# Editing a minibinder against Staphylococcus mevalonate kinase

Our target is mevalonate kinase from Staphylococcus.

Target sequence: MKTLSLDGYMVVIDTGVKGSTRQAVEDVHKLCEDPQYMSHVKHIGKLVLRASDVIEHHNFEALADIFNECHADLKALTVSHDKIEQLMKIGKENGAIAGKLTGAGRGGSMLLLAKDLPTAKNIVKAVEKAGAAHTWIENLGG

Starting binder: PPFPGFTPAQFIILNFALDFLARGFFNGNSKSPKILEVIEAILRADSDDELAEALRRLIELIEENIDPSDETSQEDLEILKEQLEEMESQ

Modelled complex:
């Protein structure tokens, strides 16, 4: 019970798109003058809290739901990108059960979740064919 | 949960926290319980000083476990360090 392992795999993808962290931060700050947008930032905080509990119970499926919810919040905050959405779609068509962008968005990297290694490898092949700059696979547990 | 000094722009800290909470960096195929303590500190922070302290702990934890050749994670780490520096310069 003291390990935090998850029975699944993560595909880490460098999209090859260079985004502006400064611009993303400024845009989010401005949007959040409207409480509707601020609610998305607050929800991401709740998702982090839920993820801590979910990971303590080794619940990969619940983590996948949290990833998808988080990405939806980030999209609503306008920090996604067409390339991120293209690769998200391709990954899910090839077996990814969830995905989200990392960092400030508007490019950069993204994460996809897969249930097993053969699926993760299929995702890598598909996103590389679609122009991902760099990919690798992490085993989330034993 | 926001505190009076927390800005919406700091969503980056929450987004990174989720990523590192999920990844297996910290303990080979298992995540270190230390990440849970750091995440709790971030979520319970009640001032800029408390959030900066928690963010410093997150950065230290990532630095201890990150592969130096992982350029994507190195860029993420630099973003977090810039956020910490900005908070401490106020």
């Amino acid at each position: 019970m003291k390990t935090l392992s998850l029975d699944g795999y993560m595909v880490v993808i460098d999209t090859g798109v260079k985004g502006s962290t400064r611009q993303a931060v400024e845009d989010v700050h401005k949007l959040c003058e409207d409480p509707q947008y601020m609610s998305h930032v607050k929800h991401i905080g709740k998702l982090v809290l839920r993820a801590s509990d979910v990971i303590e119970h080794h619940n990969f499926e619940a983590l996948a739901d949290i990833f998808n919810e988080c990405h939806a919040d980030l999209k609503a905050l306008t920090v996604s990108h067409d390339k991120i959405e293209q690769l998200m779609k391709i990954g899910k068509e090839n077996g990814a059960i969830a995905g989200k962008l990392t960092g400030a968005g508007r490019g950069g990297s993204m994460l996809l979740l897969a249930k097993d290694l053969p699926t993760a490898k299929n995702i890598v092949k598909a996103v590389e064919k679609a122009g991902a700059a760099h990919t690798w696979i992490e085993n989330l547990g034993g | 949960p926001p505190f009076p000094g927390f800005t919406p722009a700091q969503f980056i800290i929450l987004n990174f926290a989720l990523d590192f909470l999920a990844r297996g960096f910290f303990n080979g195929n298992s995540k270190s319980p230390k990440i849970l303590e750091v995440i709790e500190a971030i979520l319970r922070a009640d001032s800029d000083d408390e959030l900066a302290e928690a963010l410093r702990r997150l950065i230290e934890l990532i630095e201890e476990n990150i592969d130096p050749s992982d350029e994507t994670s190195q860029e993420d780490l630099e973003i977090l360090k810039e956020q910490l520096e900005e908070m401490e310069s106020q």

Every structure here is modeled, so take each effect on binding as a prediction, not a measurement.

## 1. N29R

If the binder undergoes N29R, its complex with the target is predicted to form about as readily. Position 29 lies in a binder loop, and neither asparagine nor arginine keeps a lasting hold on the target, which probably explains the indifference. The starting design remains our incumbent.

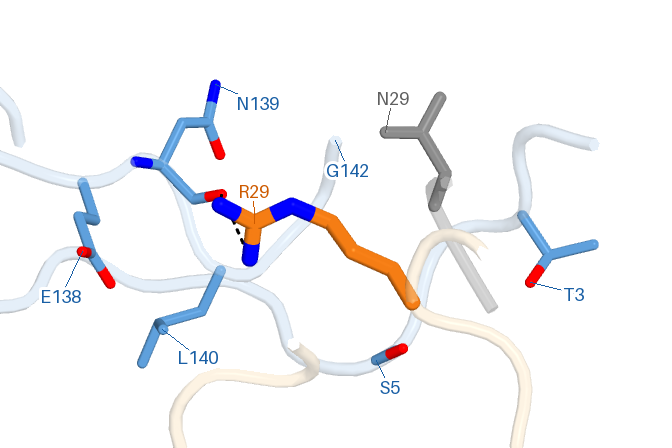
N29R near target Thr3, Ser5 and Glu138, with the old binder laid onto the new pose, the old side chain gray, the new one orange and target residues blue. Each close-up shows one of several predicted models, with close polar atoms joined by dashes; the text follows the consensus of the predictions, so the two can differ.

## 2. F11W, R23N, K31V, D70N

We make four edits: F11W, R23N, K31V and D70N. The predicted outcome for binding is a steep decline.

On the binder's first helix, Trp11 keeps the phenylalanine's hydrophobic partners, including target Val28, Leu74 and Val79, and adds Ala24 and Val25. Binder Asn23, however, gives up arginine's salt bridge to target Glu138. Removing the binder's Asp70 charge near that glutamate evidently cannot compensate, and position 31 stays off the interface. The lost bridge is a suspect, though we cannot separate the edits.

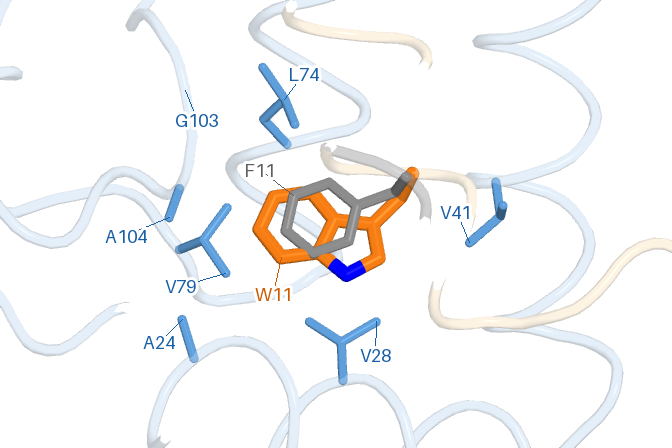
F11W among target Ala24, Val28, Val41, Leu74 and Val79.

## 3. F11L, D19M, L21F, A22V

Combining F11L, D19M, L21F and A22V gives a large predicted loss of affinity. No reliable complex emerges, so we reason from the incumbent.

All four sit on the first helix. Leucine offers less bulk to the pocket around binder Phe11, and methionine cannot replace the salt bridge from binder Asp19 to target Lys100. The larger side chains at 21 and 22 might crowd target Ile55 and Phe67.

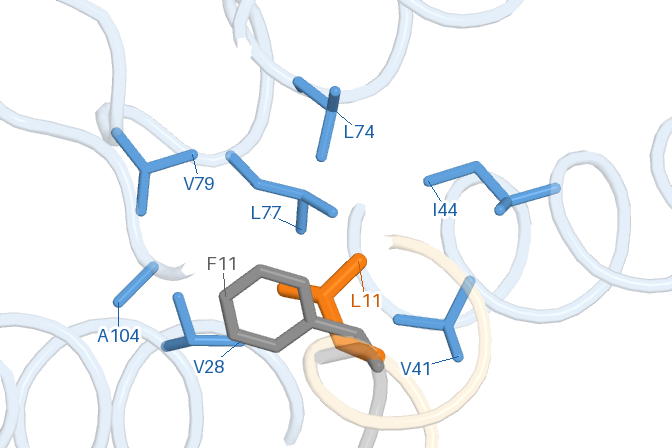
F11L with target Val28, Val41, Leu74 and Val79.

## 4. L21M, R23L, K31R, I79L

With L21M, R23L, K31R and I79L, the modeled association seems to deteriorate sharply.

Binder Met21 stays against target Ala51 and Ser52 but loses Ile55. Binder Leu23 preserves the contact with target Met10, yet has no charge to offer Glu138. Elsewhere on the binder, Arg31 remains unengaged and Leu79 settles against target Thr21. Again, a decline accompanies the loss of the Arg23 bridge.

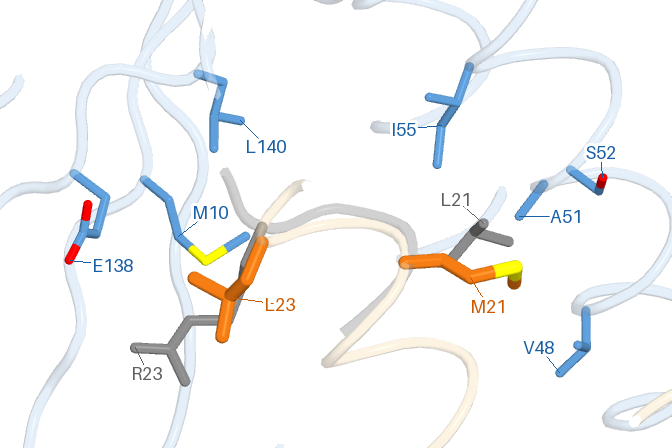
L21M and R23L with target Met10, Ala51, Ser52, Ile55 and Glu138.

## 5. P8Y, I12Y, A17D, L43M

Next come P8Y, I12Y, A17D and L43M, predicted to bind much more loosely than the incumbent. The binder cannot be placed with confidence.

In the incumbent, Pro8 rests against target His29 and Cys32, and Ile12 against Val25 and Ala104. Tyrosines may be too bulky there. Binder Asp17 would also bring a charge near hydrophobic target Val48, which the second helix's Leu43 touches too. Any of these edits could contribute.

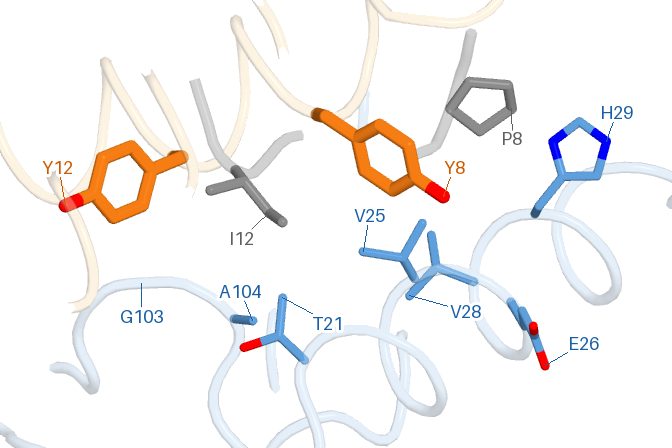
P8Y and I12Y laid onto the earlier design's pose, with target Val25, His29 and Ala104.

## 6. N15Q

Now a single edit, N15Q. The computed verdict is strongly destabilizing for binding, with no dependable pose.

Look at what binder Asn15 does. From the first helix, it touches target Leu74 and hydrogen-bonds to Lys100 and the backbone of Leu101 and Gly103. Glutamine carries the same amide, one carbon farther out. Backbone partners have little freedom to adjust, so I infer that this site needs the exact reach of asparagine.

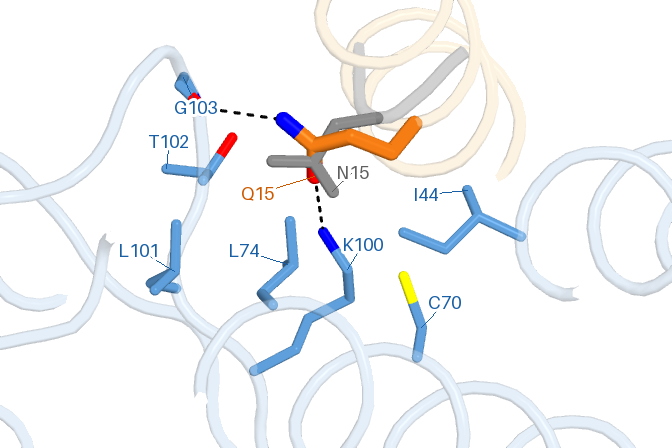
N15Q with target Leu74, Lys100, Leu101 and Gly103.

## 7. L14Y, L21M, G24N, I39Q

If the binder undergoes L14Y, L21M, G24N and I39Q, the complex is expected to form less readily.

Binder Tyr14 extends the leucine's contacts with target Gly45 and Val48 to Val41 and Ile44. Binder Gln39 gains a hydrogen bond to target Ser52, and Met21 keeps the leucine's partners. Against that, the binder's loop residue 24 loses its faint touch on the target, and its Leu18 slips off target Phe67. These contacts don't clearly explain the decline.

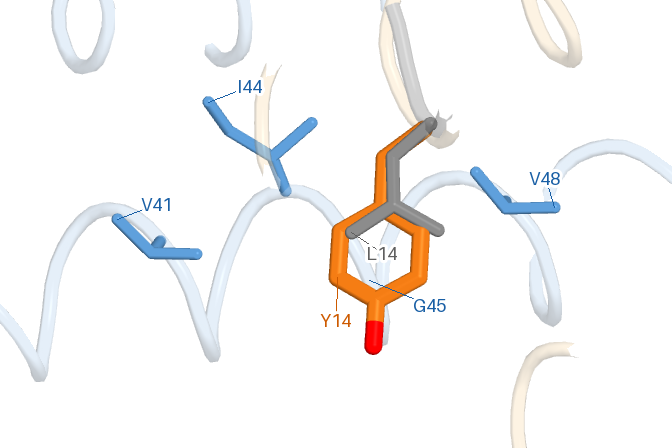
L14Y with target Val41, Ile44, Gly45 and Val48.

## 8. P8E, L18Y, A22G, D76K

We try P8E, L18Y, A22G and D76K. The prediction is a severe decline in binding, without a convincing complex.

Binder Leu18 normally nestles among target Ile66, Phe67, Cys70 and Lys100, where a polar-tipped ring may not fit. Glycine at 22 removes the methyl group that meets target Leu63 and Phe67, and may loosen the helix. The variant also replaces Pro8 and reverses a charge that only grazes target Thr102, so the cause stays open.

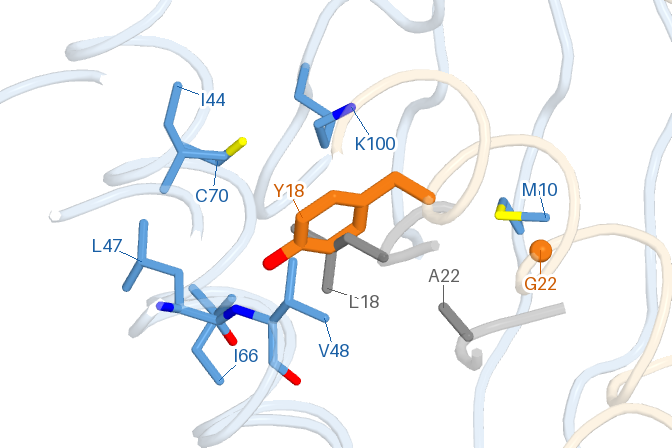
L18Y and A22G with target Met10, Ile66, Cys70 and Lys100.

## 9. I12E, R23Y, S30Q, I39Y

The variant with I12E, R23Y, S30Q and I39Y shows a heavy loss of predicted affinity. Its placement is too uncertain to read.

Glutamate at 12 would face nonpolar target Val25 and Ala104, and tyrosine at 23 cannot form the salt bridge to target Glu138. Both look costly, whereas binder Ser30 and Ile39 had little or no contact to lose.

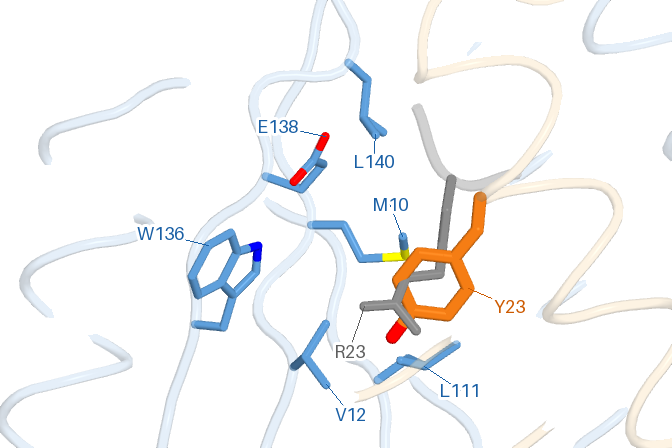
R23Y with target Met10, Trp136 and Glu138.

## 10. R23D

With R23D alone, the predicted association seems to deteriorate badly.

Here we finally isolate position 23. Arginine lay along target Met10 and paired with Glu138; aspartate abandons the methionine and sets negative charge beside negative charge. The binder moves, its Phe25 and Phe26 finding new partners while its first helix loses target Val25, Phe67 and Leu111. Taken with the asparagine, leucine and tyrosine variants, this suggests a need for a long, positive side chain.

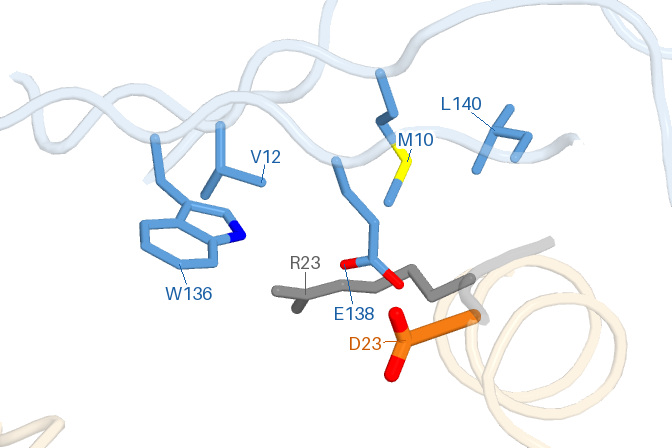
R23D with target Met10, Trp136 and Glu138.

## 11. P8M, L18I, L21I, I39K

Consider P8M, L18I, L21I and I39K: in the model, probably far looser than the incumbent.

Binder Ile18 trades target Ile66 for Leu47 and Val48, Ile21 loses target Ser52, and Met8 exchanges target Cys32 for Val25. Binder Lys39 leans on Ser52, and the whole binder sits differently. Isoleucine branches closer to the backbone than leucine, so shape may matter here, although no edit is tested alone.

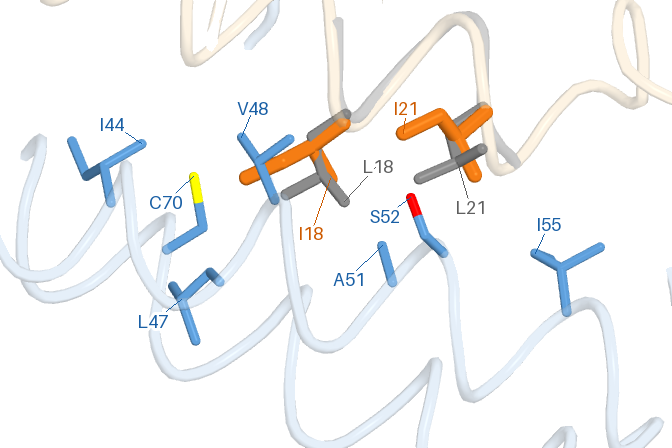
L18I and L21I with target Leu47, Val48, Ala51, Ile55 and Cys70.

## 12. L36K

The edit is L36K, and the computed verdict is strongly stabilizing for binding.

On the binder's second helix, Leu36 touched target Leu4, Ser52 and Glu56. Lysine keeps Ser52 and forms salt bridges with target Asp53 and Glu56. The likely lesson is that a greasy side chain was facing an acidic patch better served by a positive charge. Binder Phe3 and Glu40 also pick up target Met38 and Leu49, while binder Ala22 and Thr72 lose target Leu63 and Trp136. We carry L36K forward as the new incumbent.

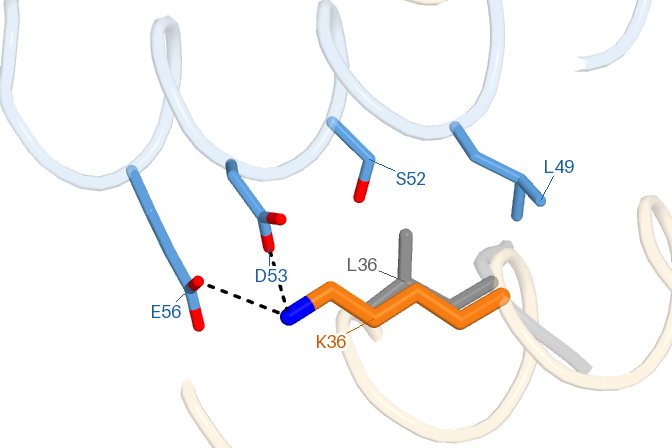
L36K with target Leu49, Ser52, Asp53 and Glu56, the old binder laid onto the new pose.

## 13. A17G, A22E, F25Y, E86M

If the new incumbent undergoes A17G, A22E, F25Y and E86M, the complex is predicted to form far less readily. No trustworthy arrangement appears.

Binder Glu22 would press a charge toward target Phe67, Gly17 may weaken the first helix, and Met86 forfeits a salt bridge to target Arg22. Tyrosine also adds a hydroxyl to the loop ring that meets target Lys2. We cannot apportion the damage.

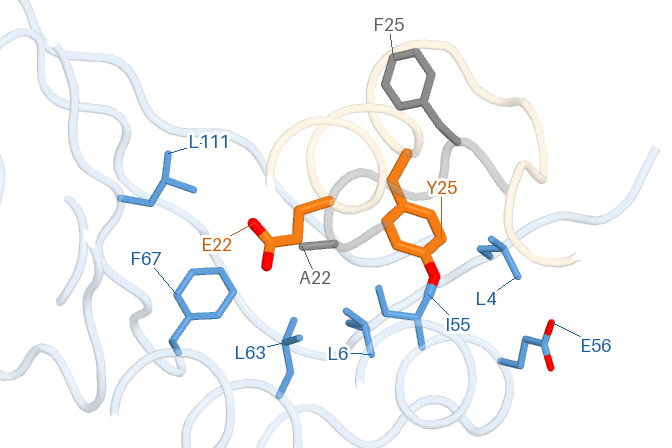
A22E and F25Y with target Leu4, Ile55, Leu63 and Phe67.

## 14. P8I

We make one edit, P8I. The modeled outcome for binding is a large decline.

Isoleucine touches target Val25 and His29, just as proline does in this incumbent, so local contacts don't explain it. Farther away, binder Phe3, Phe6 and Glu86 lose target Met38, Cys32 and Arg22, respectively. Perhaps proline's rigid ring sets the start of the first helix and the preceding loop. That would fit the declines with tyrosine, glutamate and methionine too.

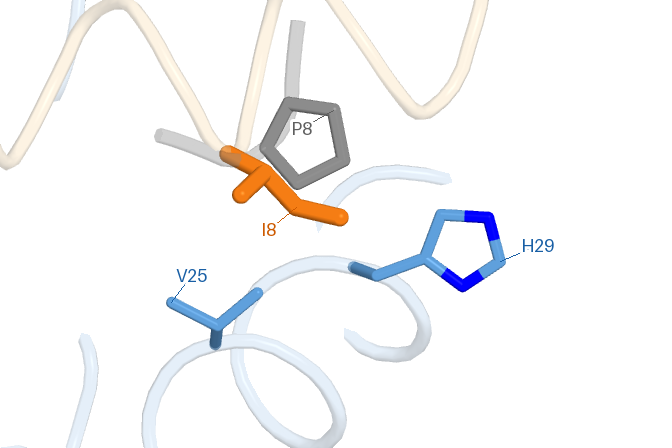
P8I with target Val25 and His29.

## 15. F3A, L14S, L18F, A22E

Together, F3A, L14S, L18F and A22E bring a major loss of predicted affinity, and the docking is unresolved.

Alanine removes the binder's loop ring from target Glu33 and Met38, while serine strips hydrophobic cover from target Ile44 and Gly45. Phenylalanine at 18 may overfill the leucine's pocket, and glutamate at 22 again faces target Phe67. Each is a plausible liability.

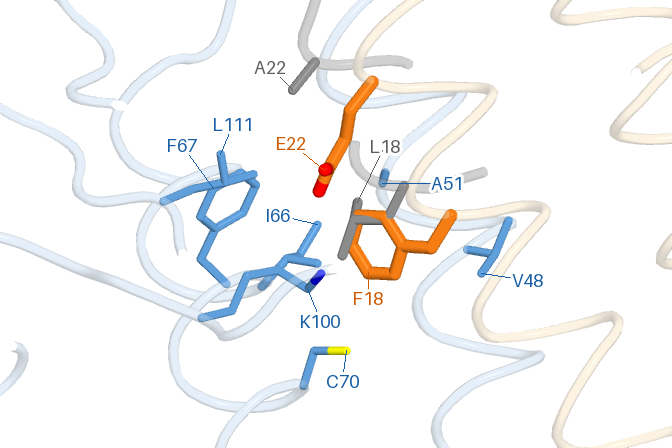
L18F and A22E with target Ile66, Phe67, Cys70 and Lys100.

## 16. K36T

With K36T, the computed association seems to deteriorate.

Threonine is short and neutral. It touches target Leu49 but lets go of Ser52 and the salt bridges to Asp53 and Glu56. New hydrogen bonds from binder Asp76 to target Thr21 and Ala104 don't make up the difference. Since lysine outperforms both leucine and threonine, its charge and reach are probably what count.

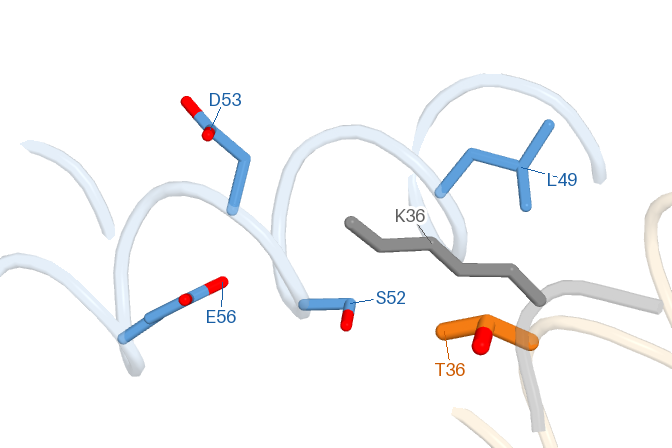
K36T with target Leu49, Ser52, Asp53 and Glu56.

## 17. L43Q

Take L43Q: its predicted binding is about indistinguishable from the incumbent's.

Leucine and glutamine both rest against target Gly45 from the binder's second helix, and other contacts hold. This position apparently tolerates a polar side chain of similar size. With nothing gained, we keep Leu43.

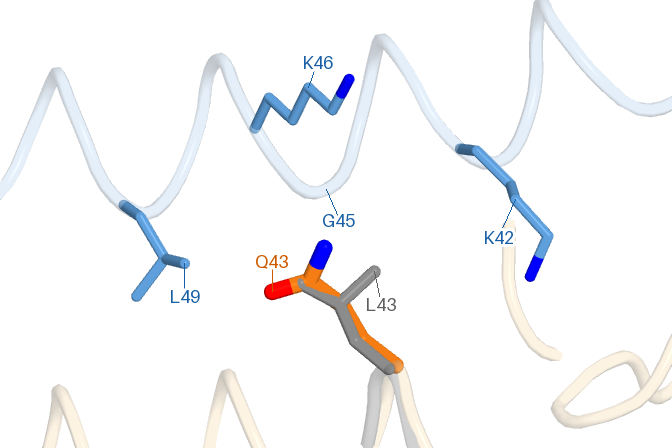
L43Q with target Lys42, Gly45 and Leu49.

## 18. F6V, P8L, L21T, G24N

The edits are F6V, P8L, L21T and G24N, and the modeled verdict is severely destabilizing for binding.

Binder Val6 loses the phenylalanine's hold on target Cys32, Met38 and Val41. Binder Leu8 keeps only target His29, Thr21 merely brushes target Ser52 and Ile55, and Asn24 drops glycine's backbone hydrogen bond to target Thr3. The binder repositions, and fresh contacts from its Phe25 and Phe26 appear insufficient to offset these losses.

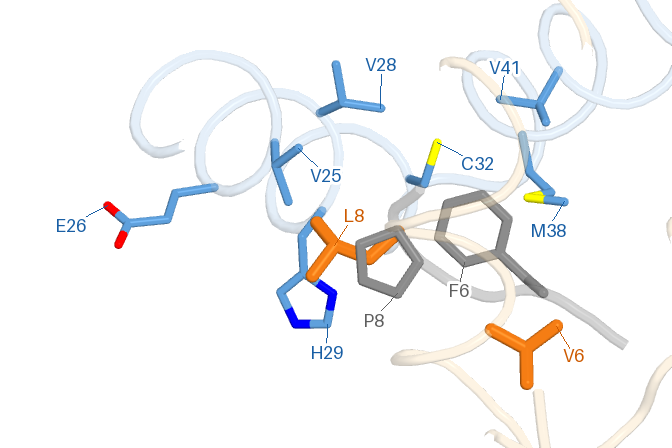
P8L and F6V with target Val25, His29, Cys32, Met38 and Val41.

## 19. G5Y, F11Y, I79E, Q83H

If the binder undergoes G5Y, F11Y, I79E and Q83H, the complex is predicted to form more readily.

Binder Tyr11 stays in the hydrophobic pocket, exchanges target Val25 for Leu74 and Leu77, and hydrogen-bonds to the backbone of Ala104. In the binder's opening loop, Tyr5 loses glycine's backbone hydrogen bond to target Lys42. On its fourth helix, Glu79 and His83 only skim target Ala104 and Thr21. Tyr11 is the appealing explanation, but it is never tested alone. All four edits carry forward.

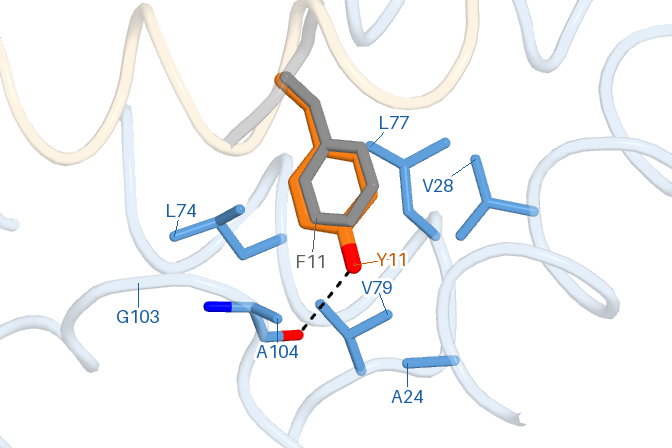
F11Y with target Val28, Leu74, Leu77, Val79 and Ala104.

## What this target wants from a binder

Our best design carries G5Y, F11Y, L36K, I79E and Q83H, and is predicted to bind far better than the start, with a confidently modeled interface.

Final binder: PPFPYFTPAQYIILNFALDFLARGFFNGNSKSPKIKEVIEAILRADSDDELAEALRRLIELIEENIDPSDETSQEDLEELKEHLEEMESQ

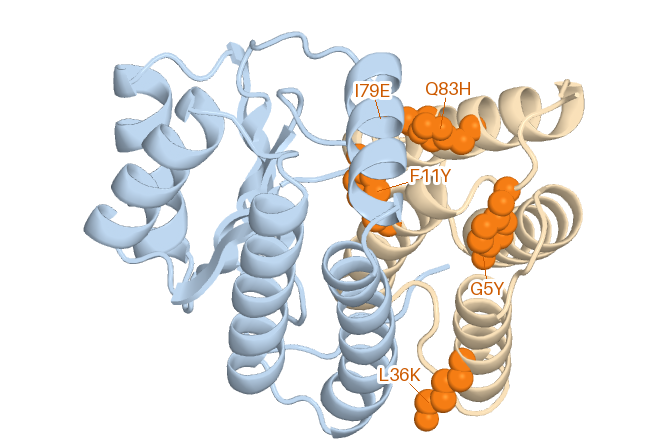
The whole final complex, with the target pale blue, the binder pale orange and side chains that differ from the start as orange spheres.

The predictions favor a first helix that combines close hydrophobic fit with precise polar anchors. Single edits give us the firmest evidence: proline at binder position 8, asparagine at 15 for the target's Lys100 to Gly103 stretch, and arginine at 23 for target Glu138. On the second helix, they favor lysine at 36, facing target Asp53 and Glu56.

Combined edits point more tentatively to tyrosine or phenylalanine at binder position 11, isoleucine at 12, leucines at 14, 18 and 21, alanine at 22, and aspartate at 19 for target Lys100. In the following loop, Gly24 supplies a backbone hydrogen bond to target Thr3. Binder positions 29 and 43 tolerate the substitutions tried.

The models argue against replacing the proline, lengthening Asn15, or putting an acid opposite target Glu138, and probably against adding charge or much bulk to the snug nonpolar sites. Even a conservative swap can be costly here, and extra contacts alone don't promise tighter predicted binding.